Q: What chemical problem does this site on PatD, the heterocyst frequency control protein from Spirulina, pose for a binder?

A: Its helices and an adjoining loop mix nonpolar side chains with charges of both signs. A binder has to cover the greasy parts without stranding a charge away from water or a partner. No binding has been measured: every structure and outcome here is a computed prediction.

Q: We start from a nanobody, with both chains numbered sequentially rather than by an antibody scheme.

Target: MPSPLNCEQYAAIAKPLLDLRKFLTLPEQSVSMAQKRFVVIKQVYQTTILRLDLERLDPQSRSIVTELHRLIRLLETQLMFLKSARTEAAIALRQQQTLEHLNHFIQLLEQFDPARS

Starting nanobody: QVQLVESGGGLVQAGGSLTLSCVASGRTSEILAMGWFRQAPGKEREFVAAIKLLSQRTNYADSVKGRFTISRDDAKNTVYLQMNSLKPEETAVYYCAASDDYRATTSTEDYDYWGQGTQVTVSS

In silico complex, binder last:
Amino acid sequence: MPSPLNCEQYAAIAKPLLDLRKFLTLPEQSVSMAQKRFVVIKQVYQTTILRLDLERLDPQSRSIVTELHRLIRLLETQLMFLKSARTEAAIALRQQQTLEHLNHFIQLLEQFDPARS
Amino acid sequence: QVQLVESGGGLVQAGGSLTLSCVASGRTSEILAMGWFRQAPGKEREFVAAIKLLSQRTNYADSVKGRFTISRDDAKNTVYLQMNSLKPEETAVYYCAASDDYRATTSTEDYDYWGQGTQVTVSS
Repeated sequence: MPSPLNCEQYAAIAKPLLDLRKFLTLPEQSVSMAQKRFVVIKQVYQTTILRLDLERLDPQSRSIVTELHRLIRLLETQLMFLKSARTEAAIALRQQQTLEHLNHFIQLLEQFDPARS
Repeated sequence: QVQLVESGGGLVQAGGSLTLSCVASGRTSEILAMGWFRQAPGKEREFVAAIKLLSQRTNYADSVKGRFTISRDDAKNTVYLQMNSLKPEETAVYYCAASDDYRATTSTEDYDYWGQGTQVTVSS
């Protein structure tokens, strides 16, 4: 399956994704810092993956991009829920849920790594 | 601008285990791949294991598969090498390496930053 991304595009989204995962795993991590990192991810996503023409993709790639679109919106919502959480238990639960979906996003994105071997 | 410090080396009996650690500091936000290499006396530095930091996909030299495990702790900027069932021929200085190129895997030329190394000695 040829990648719809070149290596530069893949690296450009990989860096802020790694940063976001790091922020979400740190104890007492500022939600505003995680949201700032997510803004960078959205900006890169909008100039790369969001610009892909779904009709020109093979069916597997189209399915992956469709799921990536769903996950990017879910992550945005989950970061807002994390911001509104008031107890340690609610914060921990929302952090874990966000990490699980972020890792799923990363796993799907890896299939578009043009240097994947 | 990136410093790598290895620890965990030492003397161990054949069949024993060691865990090496490599802590990255400095401008680490650009690092996308890390790995372990080793150099025995009189030999060239050889690949042991690598990990892509985002995907966590790993690569191993054939000689260590099933016995060594590389892993990553994002929060600590640390990479580990768990070495089990060590053999005397694995006596070497072990080096941590890092690259801002996510494609870096098995070649020393793939890596821009290197630690000072930690000695591992496996007695028979």

What does R57G do in the nanobody's CDR2?

A: Arg57 packs against the target's Glu110 and forms a salt bridge with it, while lying near the target's like-charged Arg116. The mutation is predicted to be severely damaging, and no reliable pose emerges. Glycine removes the charge pair and may loosen the loop, apparently outweighing any relief from repulsion.

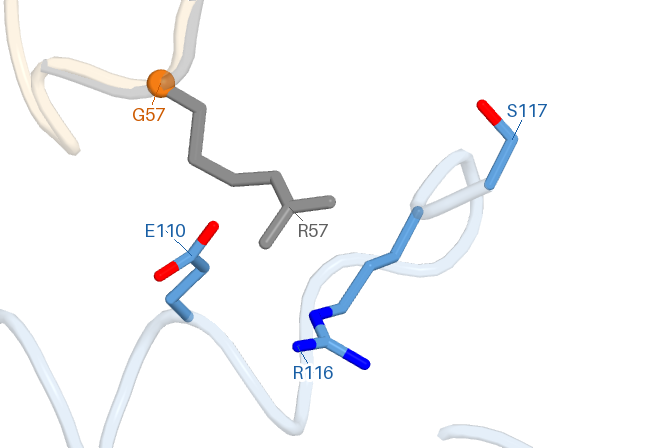
R57G overlaid on the earlier pose near Glu110 and Arg116, with the old side chain gray, the new residue orange and target residues blue. Throughout, dashed lines are the polar contacts of just the one model drawn; only those that persist from model to model count as bonds in the text.

Q: What about S55Y/R57Q/Y102N?

A: Ser55 and Arg57 both meet the target's Glu110. Tyr102, in CDR3, packs on the target's Tyr10, Ala11, Asp113 and Ala115, and hydrogen-bonds to Asp113. This variant is predicted to be very damaging, with no dependable placement. Added bulk, lost charge or the missing ring could each be responsible.

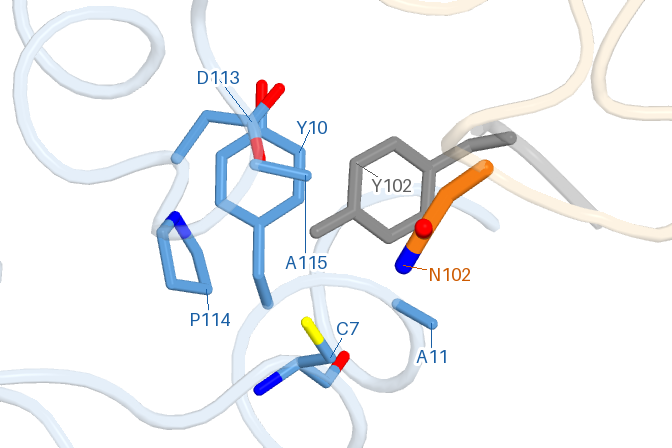
Y102N overlaid on the earlier pose, near target Tyr10, Ala11 and Asp113.

Q: And R103V?

A: Arg103, in CDR3, rests on the target's Ala115. The mutation is predicted to be advantageous, making this the current lead. Valine only grazes Ala115, but the binder's Lys52 gains a salt bridge to Asp113 and a hydrogen bond to Ala115's backbone, and its Leu32 reaches Ala11. Arg57 loses its packing on Glu110, and Tyr102 its packing on Ala11 and Ala115. The benefit may come from the interface resettling around Lys52.

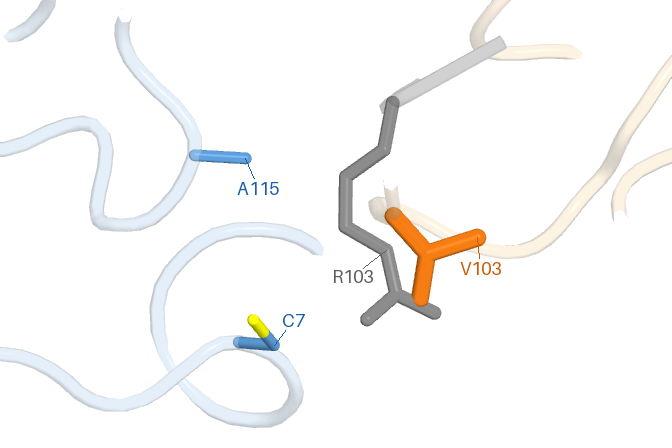
R103V with target Cys7 and Ala115.

Q: How does S99A/V103R/T105L compare?

A: Ser99 and Thr105 have no lasting target contact, and Val103 grazes Ala115. The combination is predicted to be advantageous and is carried forward. Ala99 and Leu105 also stay clear, and the restored arginine just brushes Ala115, but Tyr102 now packs on the target's Ala11 and Ala14. CDR3 may be better arranged, though no single mutation can be credited.

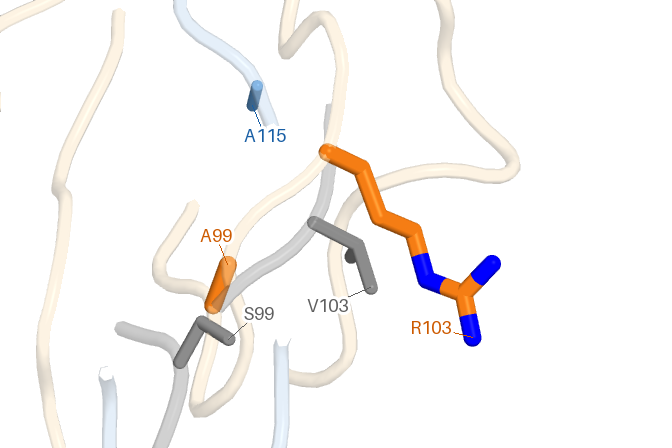
V103R and S99A with target Ala115.

Q: What happens with S29M/Y102K/R103Y?

A: Ser29 skims the target's Lys15, Tyr102 covers Tyr10, Ala11 and Ala14, and Arg103 brushes Ala115. Together the mutations are predicted to be heavily damaging. Met29 still only skims Lys15 and Tyr103 packs on Ala115, while Lys102 holds no steady contact. Uncovering the patch beneath Tyr102 is the likeliest cost.

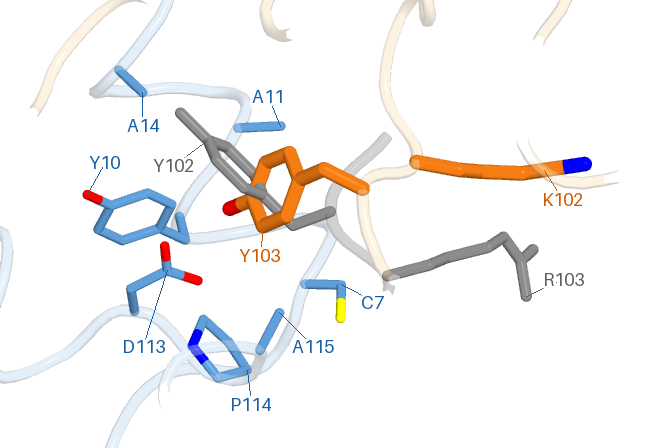
Y102K and R103Y with target Tyr10, Ala11, Ala14 and Ala115.

Q: And Q56G/R103S/A104Y?

A: Gln56 lightly touches the target's Arg21, Arg103 brushes Ala115, and Ala104 has no stable contact. This set is predicted to be advantageous and becomes the current lead. Gly56 loses contact, Ser103 grazes Ala115, and Tyr104 packs on Ala115 and Ser117. The binder's Leu32 reaches Ala14 and its Asp100 forms a backbone-mediated hydrogen bond with Lys15, although its Arg72 nears the like-charged Arg21. Broader coverage may explain the gain.

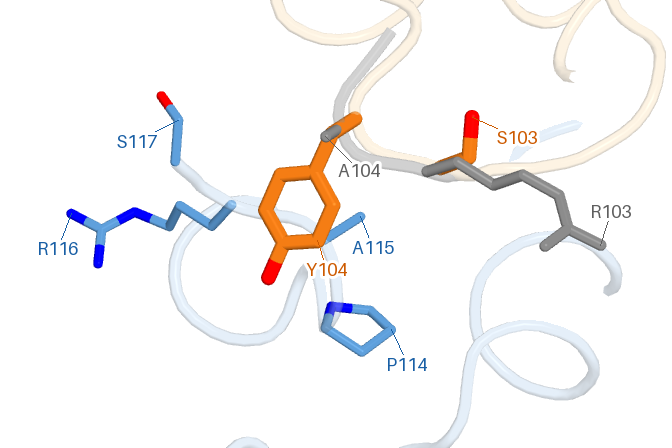
A104Y and R103S with target Ala115 and Ser117.

Q: What does R57K do?

A: Arg57 pairs with the target's Glu110, close to Arg116. Lysine is predicted to be damaging. It loses the salt bridge yet stays near Arg116. Positive charge alone seems insufficient: arginine's longer reach and broad guanidinium group probably suit this glutamate.

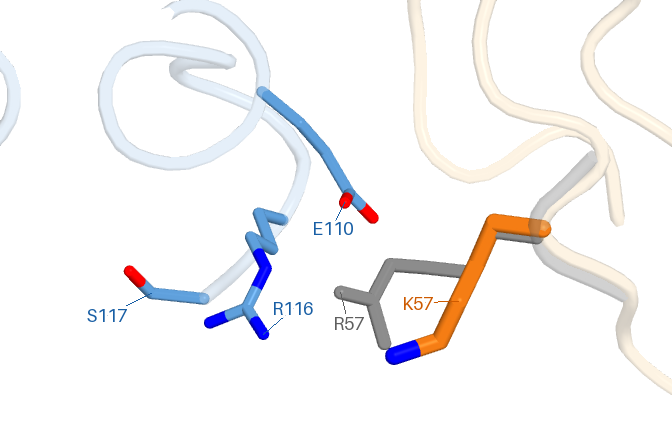
R57K with target Glu110 and Arg116.

Q: How about L32F/Y102I?

A: Leu32, in CDR1, packs on the target's Ala11, Ala14 and Lys15, and Tyr102 on Tyr10, Ala11, Ala14 and Asp113. The pair is predicted to be strongly damaging, leaving the pose unresolved. Both replacements are nonpolar, so shape may matter: phenylalanine could crowd the helix, and branched isoleucine cannot mimic a flat ring.

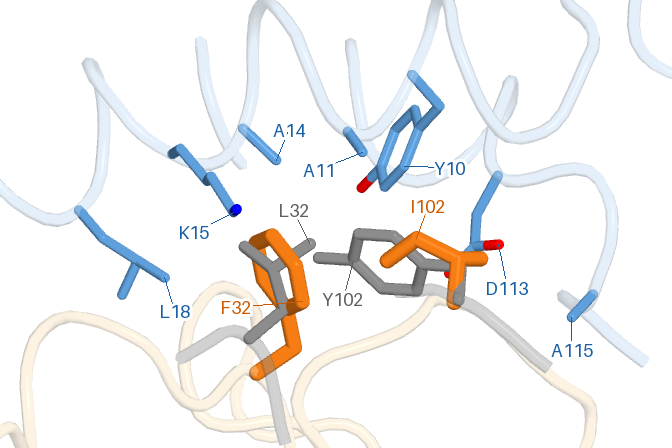
Y102I and L32F with target Tyr10, Ala11, Ala14 and Lys15.

Q: And Y102E/Y104D?

A: Tyr102 has those same contacts, and Tyr104 lies on the target's Ala115 and Ser117. The variant is predicted to be severely damaging, with no convincing complex. Two acids replace two rings near the target's Asp113, plausibly adding repulsion to lost packing.

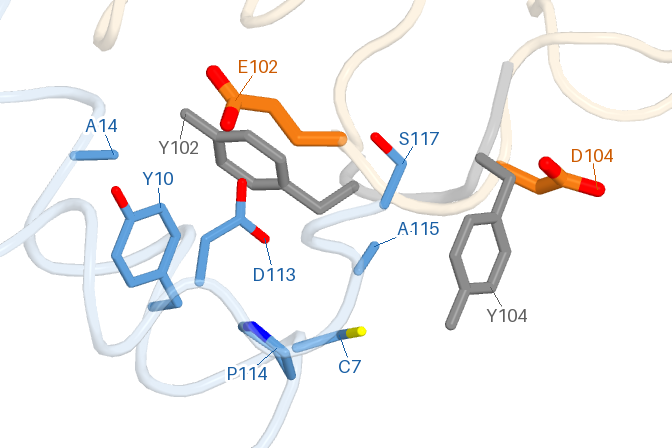
Y102E and Y104D overlaid on the earlier pose, near target Tyr10, Asp113 and Ala115.

Q: What about R57V?

A: Arg57 supplies the salt bridge to the target's Glu110, next to Arg116. Valine is predicted to be very damaging. It packs against Glu110 but cannot pair with its charge. Together with glycine and lysine, this suggests that the salt bridge is what matters here.

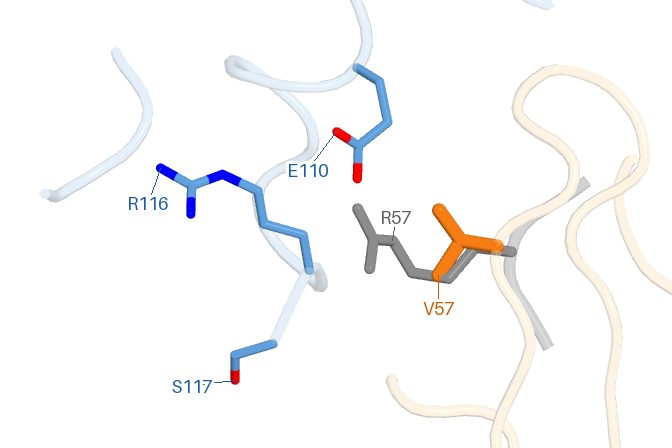
R57V with target Glu110 and Arg116.

Q: And E30V?

A: Glu30 initially forms a salt bridge with the target's Lys15, but in the current lead it hardly touches it. The mutation is predicted to be tolerated, with essentially no change, and is not kept. Valine makes equally faint contact, so there is probably little to lose. The binder's Asp74 also loses its salt bridge to Arg21, without evident cost.

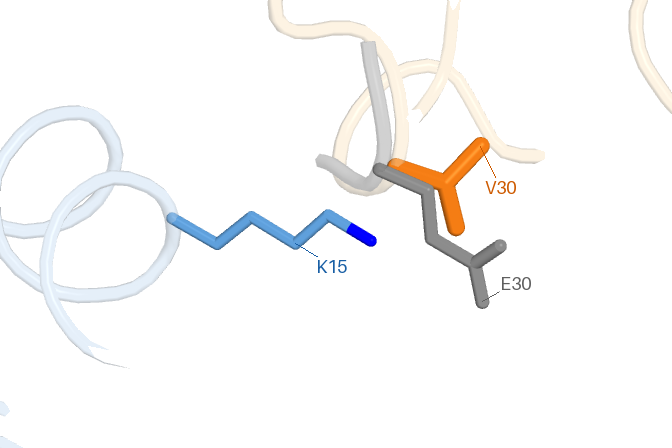
E30V with target Lys15.

Q: What does S55E do?

A: Ser55 sits against the target's Glu110. Glutamate here is predicted to be highly damaging, and the binder finds no trustworthy position. A longer, negative side chain beside that acid probably brings both crowding and repulsion.

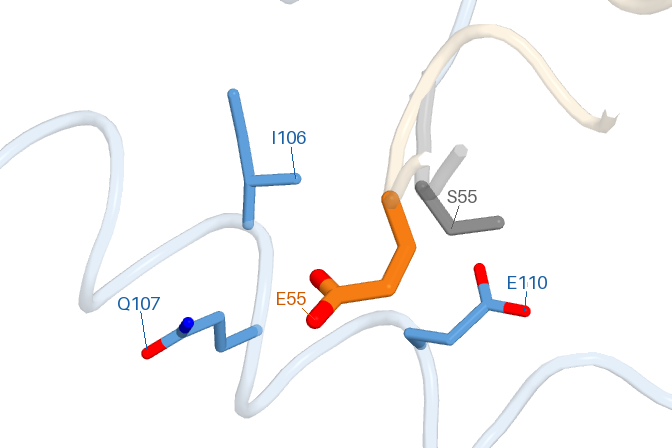
S55E with target Ile106, Gln107 and Glu110.

Q: And L32F/S103D/Y104V?

A: Leu32 contacts the target's Ala11, Ala14 and Lys15, Ser103 grazes Ala115, and Tyr104 covers Ala115 and Ser117. This trio is predicted to be strongly damaging, with no settled pose. Phe32 recurs in a damaging variant, which suggests crowding, but the new acid or the lost ring could also contribute.

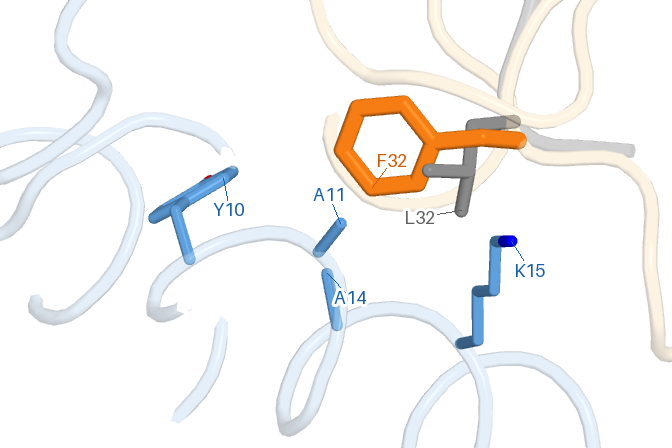
L32F with target Ala11, Ala14 and Lys15.

Q: How does D101K fare?

A: Asp101 just brushes the target's Cys7 and Ala11. Reversing its charge is predicted to be advantageous, giving a new current lead. Lys101 has no persistent contact, but neighboring Tyr102 gains packing on Cys7. The effect may be indirect, letting the ring settle differently.

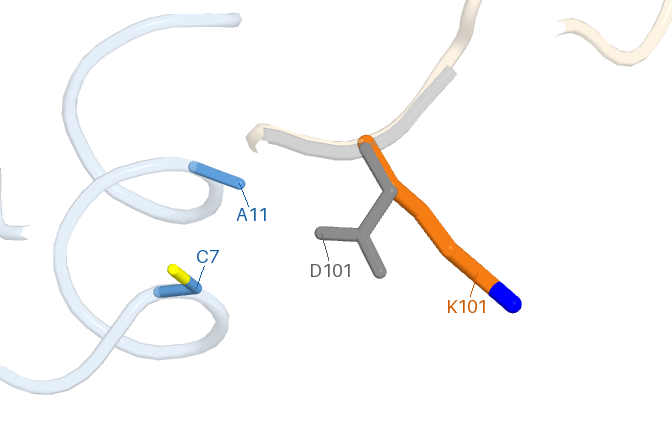
D101K with target Cys7 and Ala11.

Q: And L32V/Y104A?

A: Leu32 packs on the target's Ala11, Ala14 and Lys15, and Tyr104 on Ala115 and Ser117. Shrinking both is predicted to be advantageous, and both are retained. Val32 keeps only Lys15 and Ala104 scarcely touches Ala115, while the binder's Glu30 gains a backbone-mediated hydrogen bond with Lys15. Less bulk may let CDR1 sit better, though the contacts explain little. Tyr104 is evidently dispensable in this setting.

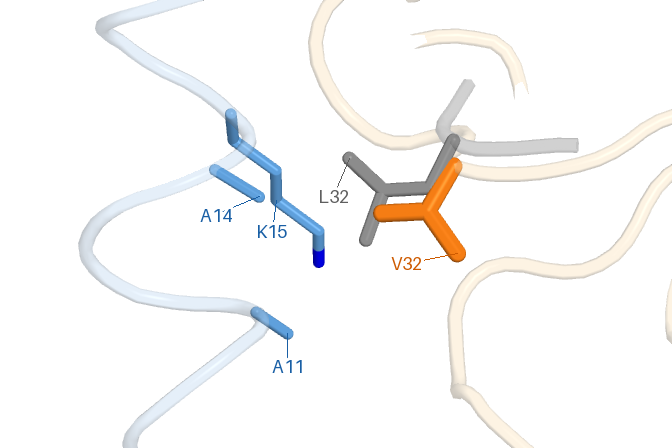
L32V with target Ala11, Ala14 and Lys15.

Q: What about E30V/D100W/Y102N?

A: Glu30 and Asp100 both have backbone-mediated hydrogen bonds with the target's Lys15, and Glu30 now has a salt bridge to it too. Tyr102 covers Cys7, Tyr10, Ala11 and Ala14. The combination is predicted to be severely damaging, yielding no credible pose. It removes two acids near Lys15 as well as the ring, and the earlier tolerance of E30V may not hold now that Glu30 is engaged.

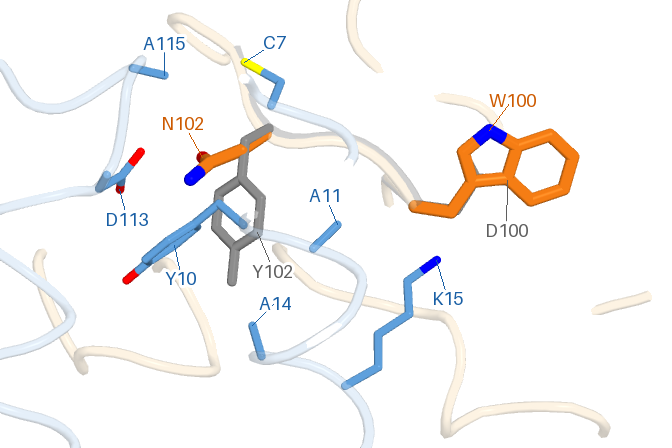
Y102N and D100W overlaid on the earlier pose, near target Tyr10, Ala14 and Lys15.

Q: And L54F?

A: Leu54 nestles among the target's Ala14, Leu17, Leu18 and Ile106, with a backbone-mediated hydrogen bond to Arg21. Phenylalanine is predicted to be heavily damaging. It keeps that bond and additionally reaches Tyr10, Leu109 and Glu110, but both it and the binder's Leu53 lose Leu18. The larger ring seems to displace CDR2, so touching more residues need not mean fitting better.

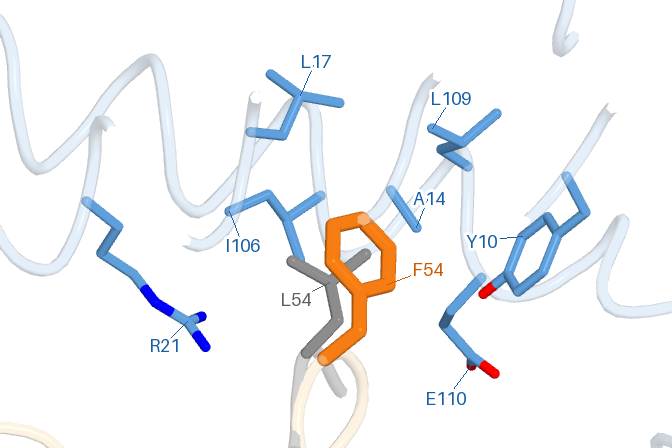
L54F with target Tyr10, Ala14, Leu17, Arg21 and Ile106.

Q: What happens with K52G/L54N/Y102H?

A: Lys52 engages the target's Asp113 and Ala115 backbone, Leu54 occupies that nonpolar patch beside Arg21, and Tyr102 covers Cys7, Tyr10, Ala11 and Ala14. This variant is predicted to be very damaging, and its placement is uncertain. Losing a salt bridge while making two packing residues more polar probably costs too much, though their shares cannot be separated.

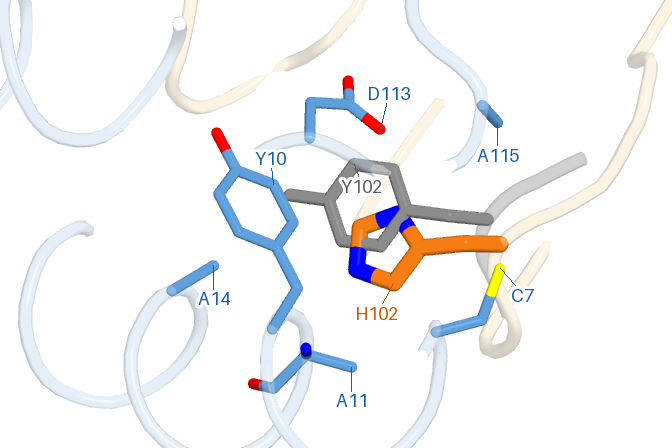
Y102H overlaid on the earlier pose, near target Cys7, Tyr10, Ala11 and Ala14.

Q: Which design comes out best?

A: The lead reached with L32V/Y104A, which differs from the start by L32V/Q56G/S99A/D101K/R103S/T105L. It is predicted to be far better than the starting nanobody, with a confidently modelled interface.

Final nanobody: QVQLVESGGGLVQAGGSLTLSCVASGRTSEIVAMGWFRQAPGKEREFVAAIKLLSGRTNYADSVKGRFTISRDDAKNTVYLQMNSLKPEETAVYYCAAADKYSALTSTEDYDYWGQGTQVTVSS

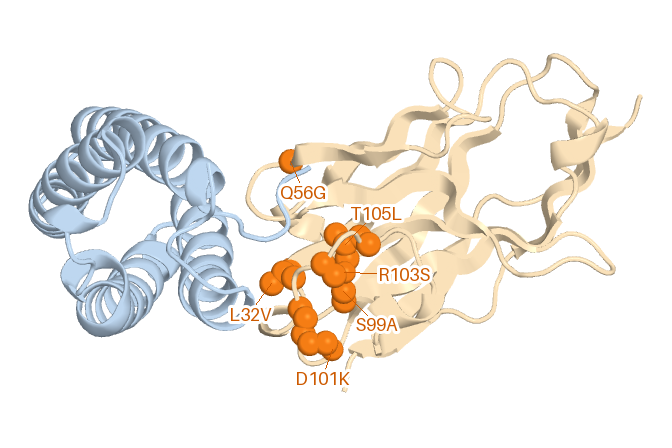
The final complex, with the target pale blue, the binder pale orange and side chains that differ from the start as orange spheres.

Q: So what does this target want from a binder?

A: The predictions favor closely fitted nonpolar side chains bordered by matched charges. In CDR2, that means Leu54 on the target's Ala14, Leu17, Leu18 and Ile106, with Leu53 also on Leu18. Arg57 pairs with Glu110, small Ser55 sits beside that acid, and Lys52 pairs with Asp113.

In CDR3, they favor Tyr102 across the target's Cys7, Tyr10, Ala11 and Ala14. Every variant replacing it fares much worse, though none changes it alone. The binder's Glu30, compact Val32 and Asp100 surround the target's Lys15, while its framework Asp74 and Asn77 meet Arg21 and Lys22.

The clearest things to avoid are replacing Arg57, even with lysine, an acid at binder position 55, and phenylalanine at 54. A ring at 32 is also suspect. The predicted gains come from changes around the main contacts, mostly in CDR3, that leave the binder's Leu54, Arg57 and Tyr102 in place.